# Side-chain variation at the interface between a nanobody and a CinA domain protein

The target was a CinA C-terminal domain-containing protein, with the sequence: MKTYSDIPEIVISKLLTAHRCTISVAESCTGGRIMDKLTNIPGSSDYFMGGVVAYSNEAKIRLLGVDESTLREHGAVSHAVAVEMARGVREKFVTDIGVSTTGIAGPTGGTSTKPVGLVYIGLSTPDFDTAYEFRFDGGRWLIKEHASIVAIQKVIEYLSTK

The starting binder was a 123-residue nanobody, with the sequence: DVQLVESGGGLVQAGGSLRLSCAASGFTFSGRVIYWGRQAPGKGREWVSGIGISGRQTYYASSVKGRFTISRDNAKNTLYLQMNNLKPEDTALYYCATNWFPGAFGIRDPKYWGQGTQVTVSS

Computed backbone of the complex, before any changes:
Amino acid sequence: MKTYSDIPEIVISKLLTAHRCTISVAESCTGGRIMDKLTNIPGSSDYFMGGVVAYSNEAKIRLLGVDESTLREHGAVSHAVAVEMARGVREKFVTDIGVSTTGIAGPTGGTSTKPVGLVYIGLSTPDFDTAYEFRFDGGRWLIKEHASIVAIQKVIEYLSTK
Amino acid sequence: DVQLVESGGGLVQAGGSLRLSCAASGFTFSGRVIYWGRQAPGKGREWVSGIGISGRQTYYASSVKGRFTISRDNAKNTLYLQMNNLKPEDTALYYCATNWFPGAFGIRDPKYWGQGTQVTVSS
Repeated sequence: MKTYSDIPEIVISKLLTAHRCTISVAESCTGGRIMDKLTNIPGSSDYFMGGVVAYSNEAKIRLLGVDESTLREHGAVSHAVAVEMARGVREKFVTDIGVSTTGIAGPTGGTSTKPVGLVYIGLSTPDFDTAYEFRFDGGRWLIKEHASIVAIQKVIEYLSTK
Repeated sequence: DVQLVESGGGLVQAGGSLRLSCAASGFTFSGRVIYWGRQAPGKGREWVSGIGISGRQTYYASSVKGRFTISRDNAKNTLYLQMNNLKPEDTALYYCATNWFPGAFGIRDPKYWGQGTQVTVSS
């Protein structure tokens, strides 16, 4: 039986260290869960430079440099805003990688076009900037938890191609 | 291949100025944080300065703050270090580097660095 001992924050720690890559995090709906997971690893200050919890549009603009017109045109829960959050935090903390989350954890706040559980995960890397759309289930707590884990997994996926 | 090629070093009198350049190729320059480091004779490697991907965020070792200015031109894939009010203590081999942990200055090597350009400051 193979023992599963490598949780996502351990796996990302090894990959960031091997590549000498630094990371920063911009969280909205996940509320700091990604940053908490990263800091559970002793020595994470080598690669984790910091992050921002940007829970309001004003914080996204002021702290992360999200364009006000992007927020107006696409809303905070969108591919475009997730990308701008990831790039903005990457610039603010002077890191090689930026990762972001913006979404609707519920139980309220959904619409027919943007339902509860909709989360965009932004990823800004030396090679590309993009965002990934997910629909998570299980209520507010599980939506936040799963989005946080998947955000780390997207960074792992990028680093594994290196 | 990642290539970093420094130039602009030389002999200068104390109090003088010098501008270093670093030409980058083999990677997406605009997508990486880039640093200047130096190594003085008989001393360990020292981190000097770093600059974010857009060029807006910069920071410096305390020994050079206020005297050195890092900048980048992403259209030309070139990093610069303007060095003013040079001191004999600044004598070192200067190199540009990428993939370096800022919290581990002098503890861990960068993953990529150039051959360097010699700066010699005479008193």

The site spanned helices, loops and strand residues of the target. The binder's first two complementarity-determining loops, CDR1 and CDR2, met target Arg90, Glu91, Val94 to Asp96, and Pro126, while CDR3 lay across the target surface around His19 to Thr22, Asp46 and Tyr47. All structures and effects on binding were computed, and none was tested experimentally.

Each step made changes to the binder then ranked best, called the reference. Below, residues belong to the binder unless identified as the target's.

## 1. Val33Lys + Ile53Tyr

Val33 in CDR1 rested against target Val94 and Thr95, its backbone hydrogen-bonded to target Asp96, while Ile53 in CDR2 lay against target Arg90. Against the reference, this pair likely lost heavily on binding and was discarded. The variant could not be placed reliably on the target. Both larger side chains may have crowded the interface, but their effects were not separated.

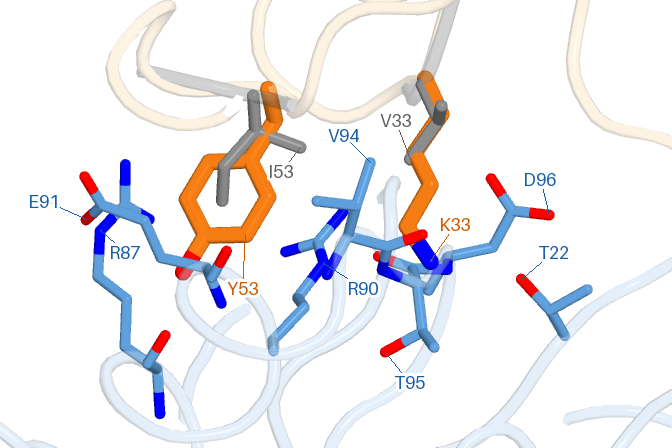
Val33Lys + Ile53Tyr overlaid on the reference pose, with old side chains in gray, new ones in orange and target residues, including Arg90, Val94 and Thr95, in blue. Only one of the repeated predictions is pictured each time, with dashes for its possible hydrogen bonds; the text goes by what most predictions agree on, which may be fewer bonds.

## 2. Ile107Arg + Asp109Ser

In CDR3, Ile107 had no consistent target contact, and Asp109 hydrogen-bonded through its backbone to target Arg20. The short version was likely better binding, and the variant became the reference. Arg107 formed a salt bridge with target Asp46 and Ser109 kept the backbone bond, although Pro102 lost its contact with target Met49. The new charge pair plausibly helped, but removing the aspartate may also have mattered.

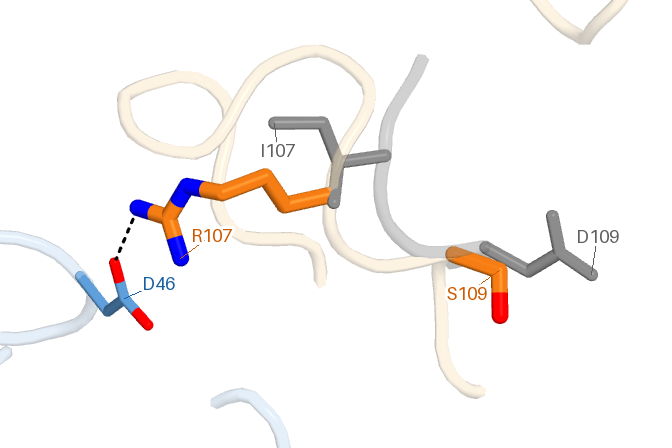
Ile107Arg + Asp109Ser, shown with target Asp46.

## 3. Arg107Tyr

This change replaced the arginine paired with target Asp46. It was predicted to weaken the interaction, so Arg107 stayed. Tyrosine found no lasting contact, which suggested that the position contributed through positive charge more than through bulk.

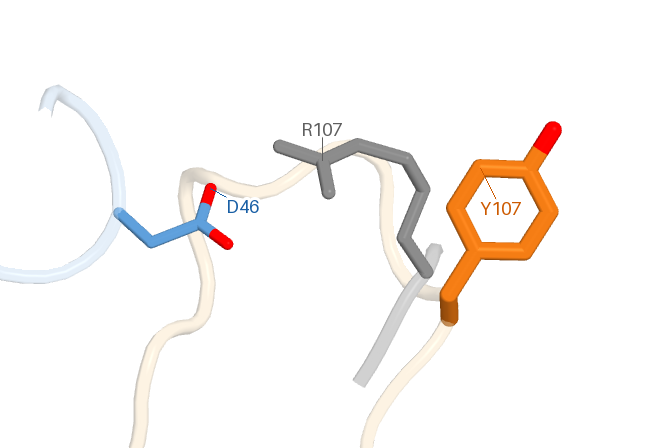
Arg107Tyr, shown with target Asp46.

## 4. Gly52Arg

Gly52 in CDR2 only grazed target Val94. After the change to arginine, predicted affinity was far lower, and glycine was retained. No dependable binding arrangement emerged, perhaps because a long side chain had little room so close to the target.

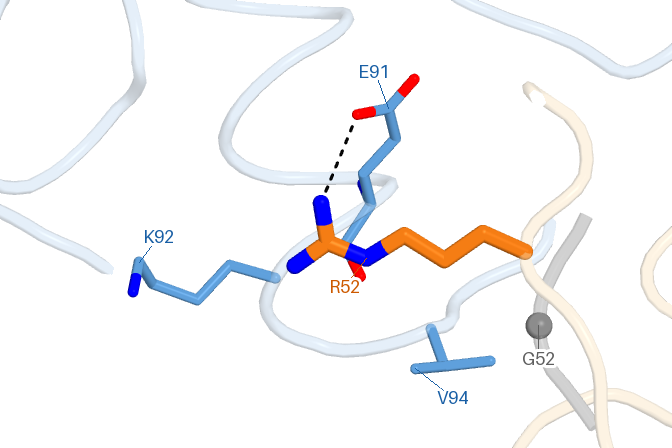
Gly52Arg, shown with target Glu91, Lys92 and Val94.

## 5. Phe101Gly

Phe101 in CDR3 nestled among target Thr17, Arg20, Cys21, Thr22, Asp46 and Tyr47. Against the reference, glycine likely lost on binding by a wide margin and was rejected. It merely brushed target Thr22, and the bond between the backbones of Trp100 and target Arg20 disappeared, though Pro102 regained target Met49. The ring probably both filled this hollow and steadied the neighboring backbone.

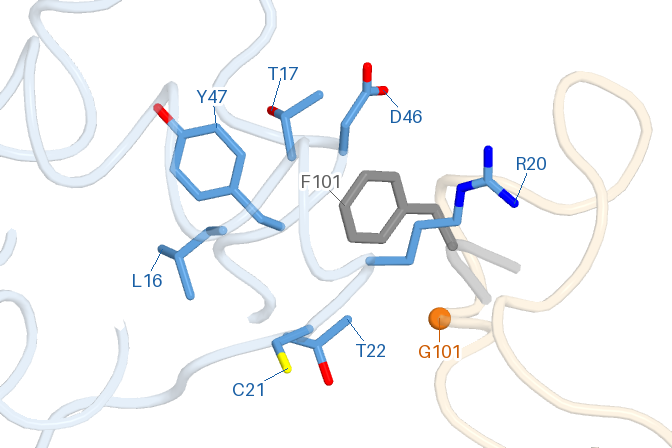
Phe101Gly, shown with target Thr17, Arg20, Cys21, Thr22, Asp46 and Tyr47.

## 6. Gln57Ser

Gln57 in CDR2 lay against target Val94 in this reference. In short, serine likely made no difference to binding, and the reference stood. Ser57 hydrogen-bonded to the side chain and backbone of target Glu91, and the Ser54 backbone gained a bond to the same residue. These bonds may only have offset the lost packing, since polar groups must give up water to pair.

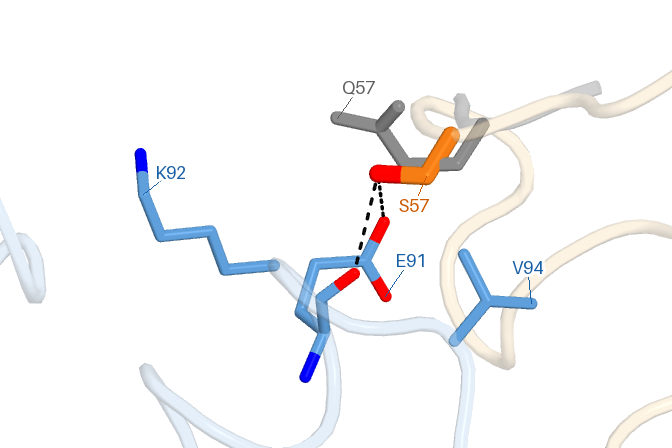
Gln57Ser, shown with target Glu91, Lys92 and Val94.

## 7. Gly31Arg

Gly31 in CDR1 made only a backbone hydrogen bond to target Arg90. Arginine here was predicted to strengthen the interaction and was carried forward. Arg31 kept that bond, formed a salt bridge with target Asp129, lay along target Pro126 and Phe128, and hydrogen-bonded to the backbone of target Thr125, Pro126 and Phe128. A guanidinium group can donate to several oxygens at once, which apparently outweighed the nearby positive charge of target Arg90.

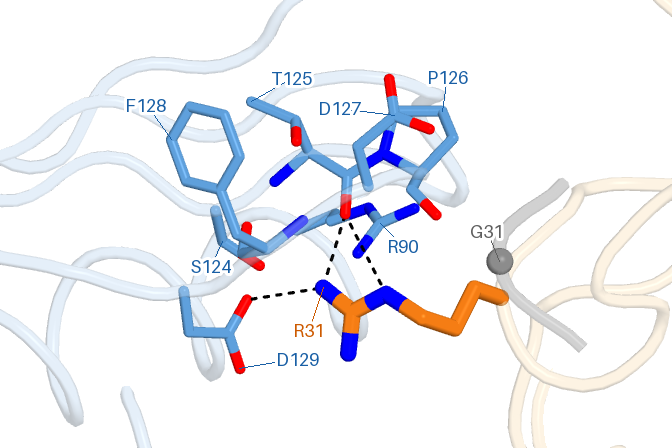
Gly31Arg, shown with target Arg90 and Ser124 to Asp129.

## 8. Ser54Thr + Ala104Gly

Ser54 in CDR2 hydrogen-bonded to target Glu91, and Ala104 in CDR3 scarcely reached target Asp46. After both changes, predicted affinity was about the same, and neither was kept. Thr54 preserved the bond and added packing against target Glu91, Gly104 had no stable contact, and Arg31 additionally touched target Asp127. Conserving the hydroxyl while removing a marginal methyl group probably altered little.

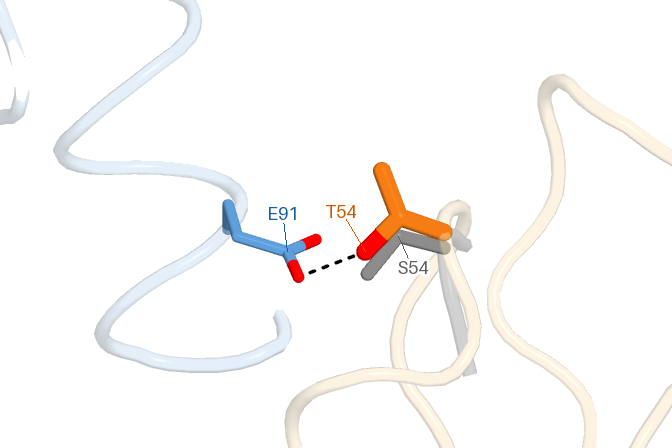
The Ser54Thr change, shown with target Glu91.

## 9. Gln57Lys

Gln57 now rested against target Glu91 and Val94. Against the reference, lysine likely lost badly on binding and was dropped. The complex was too uncertain for contacts to explain why. Since neutral serine had been tolerated, the added charge or length may have been unsuitable near target Lys92, despite the neighboring glutamate.

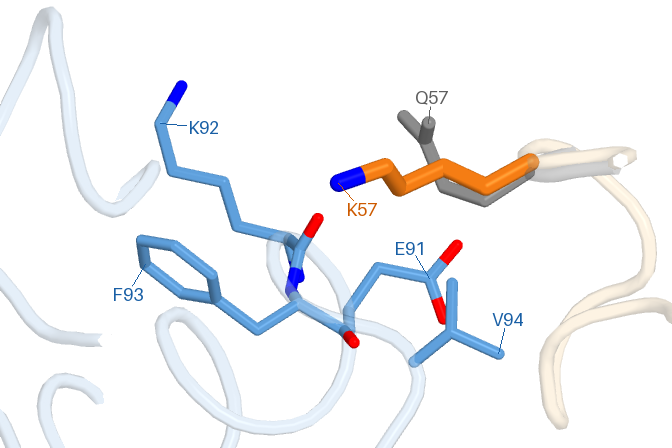
Gln57Lys overlaid on the reference pose, with target Glu91, Lys92, Phe93 and Val94.

## 10. Arg31Lys + Ile53Ser

Arg31 engaged the target segment from Thr125 to Asp129, and Ile53 leaned on target Arg90. The short version for this pair was likely worse binding, so the reference remained. Lys31 kept the backbone bond to target Arg90 and contact with target Pro126, but lost the salt bridge and other hydrogen bonds. Ser53 only skimmed target Glu91. Charge alone did not reproduce arginine's contacts, although either change could have caused the decline.

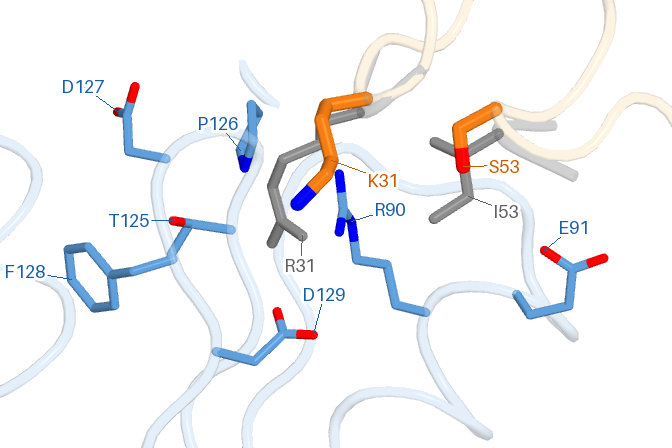
Arg31Lys + Ile53Ser, shown with target Arg90, Glu91 and Thr125 to Asp129.

## 11. Ile51Pro

Ile51, at the start of CDR2, made only glancing contact with target Val94. Proline was predicted to weaken the interaction greatly and was not adopted. No reliable bound structure resulted. Proline restricts the backbone and lacks an amide hydrogen, so a distorted loop seemed a likelier cause than the loss of so small a contact.

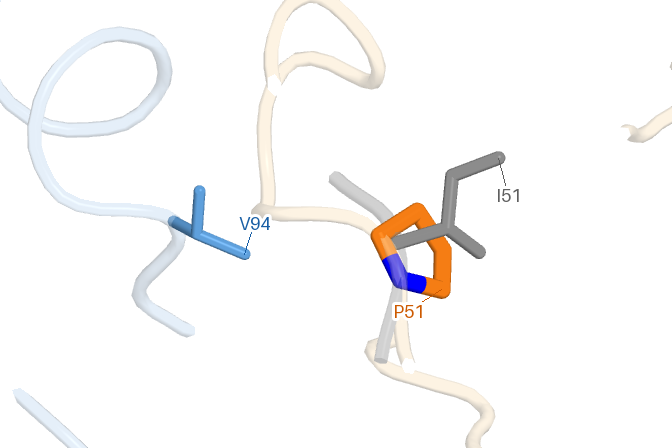
Ile51Pro overlaid on the reference pose, with target Val94.

## 12. Val33His + Gln57Asp

Val33 sat against target Val94 and Thr95, and Gln57 against target Glu91 and Val94. After these changes, expected affinity was far lower, and both were discarded. The binder's placement was uncertain. Histidine may have fitted poorly in valine's space, or aspartate may have been repelled by target Glu91.

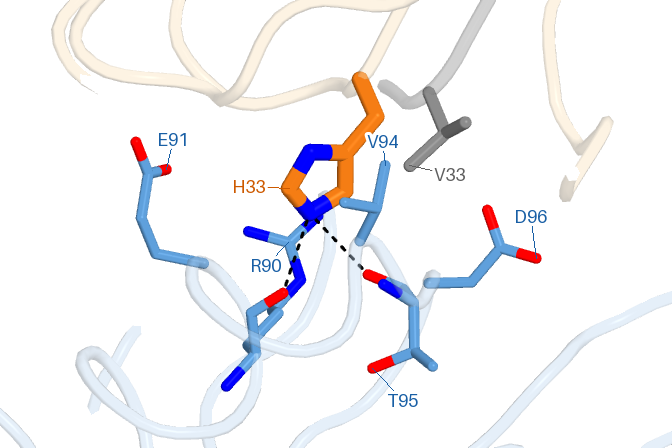
The Val33His change, shown with target Arg90, Glu91, Val94, Thr95 and Asp96.

## 13. Asn99Asp + Lys111Gln

In CDR3, Asn99 hydrogen-bonded to the backbone of target His19 and Lys111 to its side chain, and both touched target Arg20. Against the reference, the pair likely lost substantially on binding and was set aside. No well-defined complex remained. Aspartate cannot replace asparagine as a donor to a backbone carbonyl, and glutamine lacks lysine's reach and charge, so either might have loosened this patch.

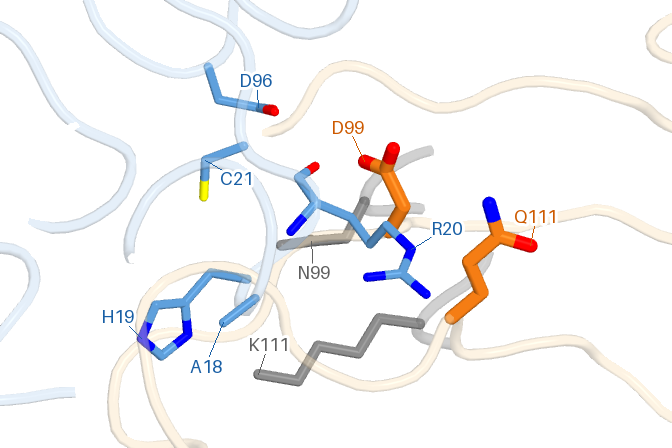
Asn99Asp + Lys111Gln overlaid on the reference pose, with target Ala18 to Cys21 and Asp96.

## 14. Val33Gln

Val33, in contact with target Val94 and Thr95, was here changed alone. In brief, binding was likely far worse, and valine stayed. Gln33 still touched both residues and added hydrogen bonds to their backbones, but Ile53 no longer rested on target Arg90. The longer polar side chain may have disturbed the neighboring fit at a cost that its new bonds could not repay.

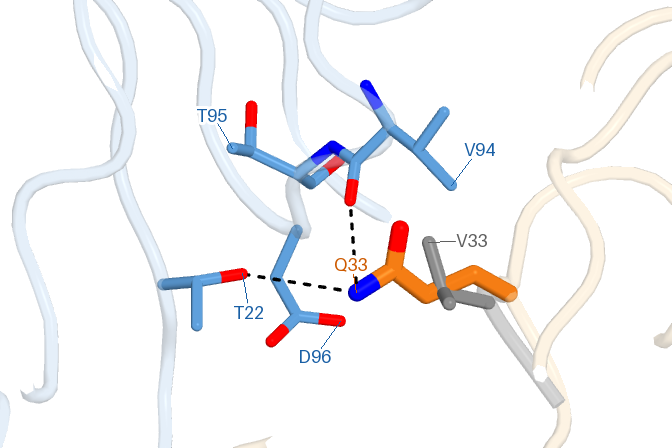
Val33Gln, shown with target Thr22, Val94, Thr95 and Asp96.

## 15. Ile53Asn + Arg107Tyr

Ile53 lay against target Arg90, and Arg107 paired with target Asp46. Replacing both was predicted to weaken the interaction severely, and the reference was retained. The variant had no trustworthy position on the target. Because Arg107Tyr alone had cost less, albeit in an earlier reference, losing nonpolar packing at position 53 probably added to the damage.

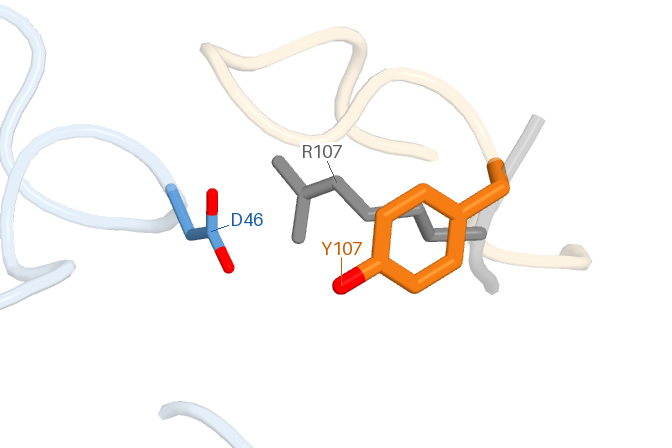
The Arg107Tyr change overlaid on the reference pose, with target Asp46.

## 16. Val33Thr + Ser54Tyr

Val33 contacted target Val94 and Thr95, while Ser54 bonded to target Glu91. After these changes, modeled affinity was much lower, and neither was carried forward. The binding geometry was unresolved. Threonine nearly matches valine's shape but adds polarity, whereas tyrosine moves the hydroxyl far outward on a bulky ring; either could have been responsible.

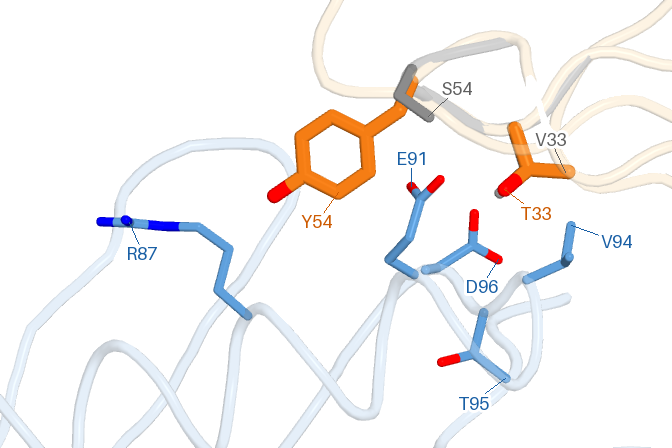
Val33Thr + Ser54Tyr overlaid on the reference pose, with target Arg87, Glu91 and Val94 to Asp96.

## 17. Tyr59Arg + Gly103Asn

Tyr59 in CDR2 rested on target Val94, and Gly103 in CDR3 had no persistent target contact. Against the reference, this pair likely won on binding and became the new reference. Arg59 still touched target Val94 and hydrogen-bonded to the backbone of target Lys92, while Asn103 bonded to the backbone of target Ser45. Ala104 settled against target Asp46, but Arg108 lost its salt bridge to that residue and Gln57 its contact with target Val94. The new bonds plausibly outweighed these losses, though neither change could be credited alone.

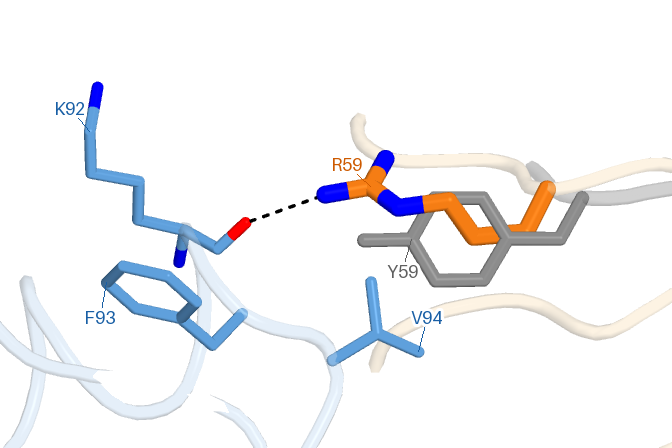
The Tyr59Arg change, shown with target Lys92, Phe93 and Val94.

## 18. Gly52Glu + Ser109Gly

Gly52 lightly touched target Glu91 and Val94, and the Ser109 backbone bonded to target Arg20. The short version was likely worse binding, and the pair was rejected. Gly109 kept its bond. Glu52 pressed against target Glu91 and Val94, bringing like charges together, while Ser54 lost its bonds to target Glu91 and Arg59 its bond to target Lys92. Crowding at position 52 would fit both this result and Gly52Arg, although added flexibility at 109 could not be excluded.

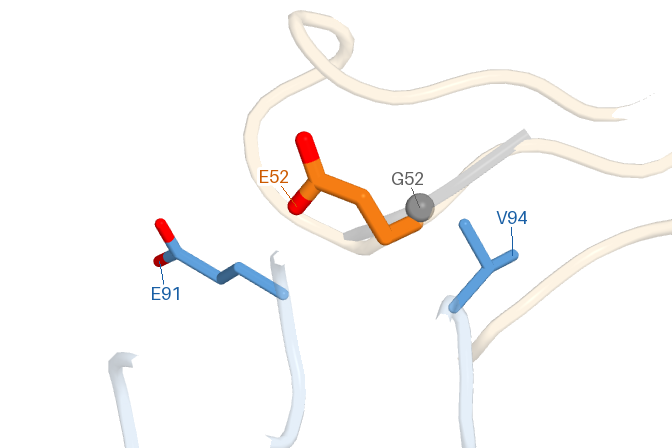
The Gly52Glu change, shown with target Glu91 and Val94.

## The resulting design and the target's preferences

The best design carried Gly31Arg + Tyr59Arg + Gly103Asn + Ile107Arg + Asp109Ser. It was predicted to bind far better than the starting nanobody, with a confidently modeled interface.

Its sequence was: DVQLVESGGGLVQAGGSLRLSCAASGFTFSRRVIYWGRQAPGKGREWVSGIGISGRQTRYASSVKGRFTISRDNAKNTLYLQMNNLKPEDTALYYCATNWFPNAFGRRSPKYWGQGTQVTVSS

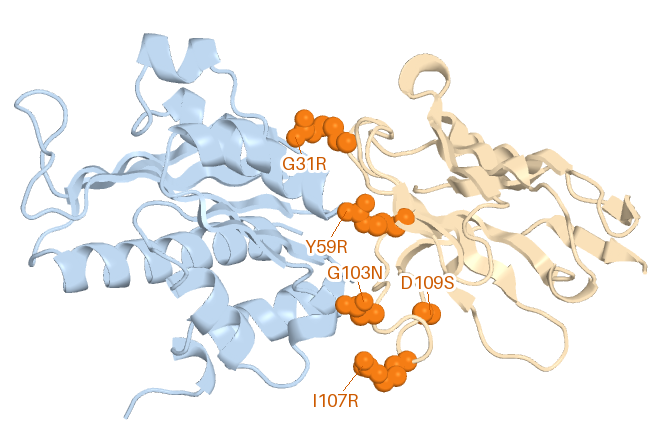
The whole final complex, with the target in pale blue, the binder in pale orange and side chains that differ from the start as orange spheres.

The predictions favored an interface built on close nonpolar packing: an aromatic ring at binder position 101, a compact valine at 33 against target Val94 and Thr95, and probably isoleucine at 53 against target Arg90. Around these, they favored arginine at 31, reaching target Asp129 and the adjacent backbone, and at 107, opposite target Asp46. Arg59 and Asn103, both bonding to target backbone, were favored as a pair. Support for keeping Asn99 and Lys111 beside target His19, and a small hydroxyl side chain at 54 beside target Glu91, likewise came only from paired changes.

The predictions disfavored long side chains at 52, proline at 51, larger polar residues at 33, and lysine at 57, where neutral glutamine and serine fared alike. Extra hydrogen bonds alone did not ensure better predicted binding, and appeared useful mainly when the central packing stayed intact.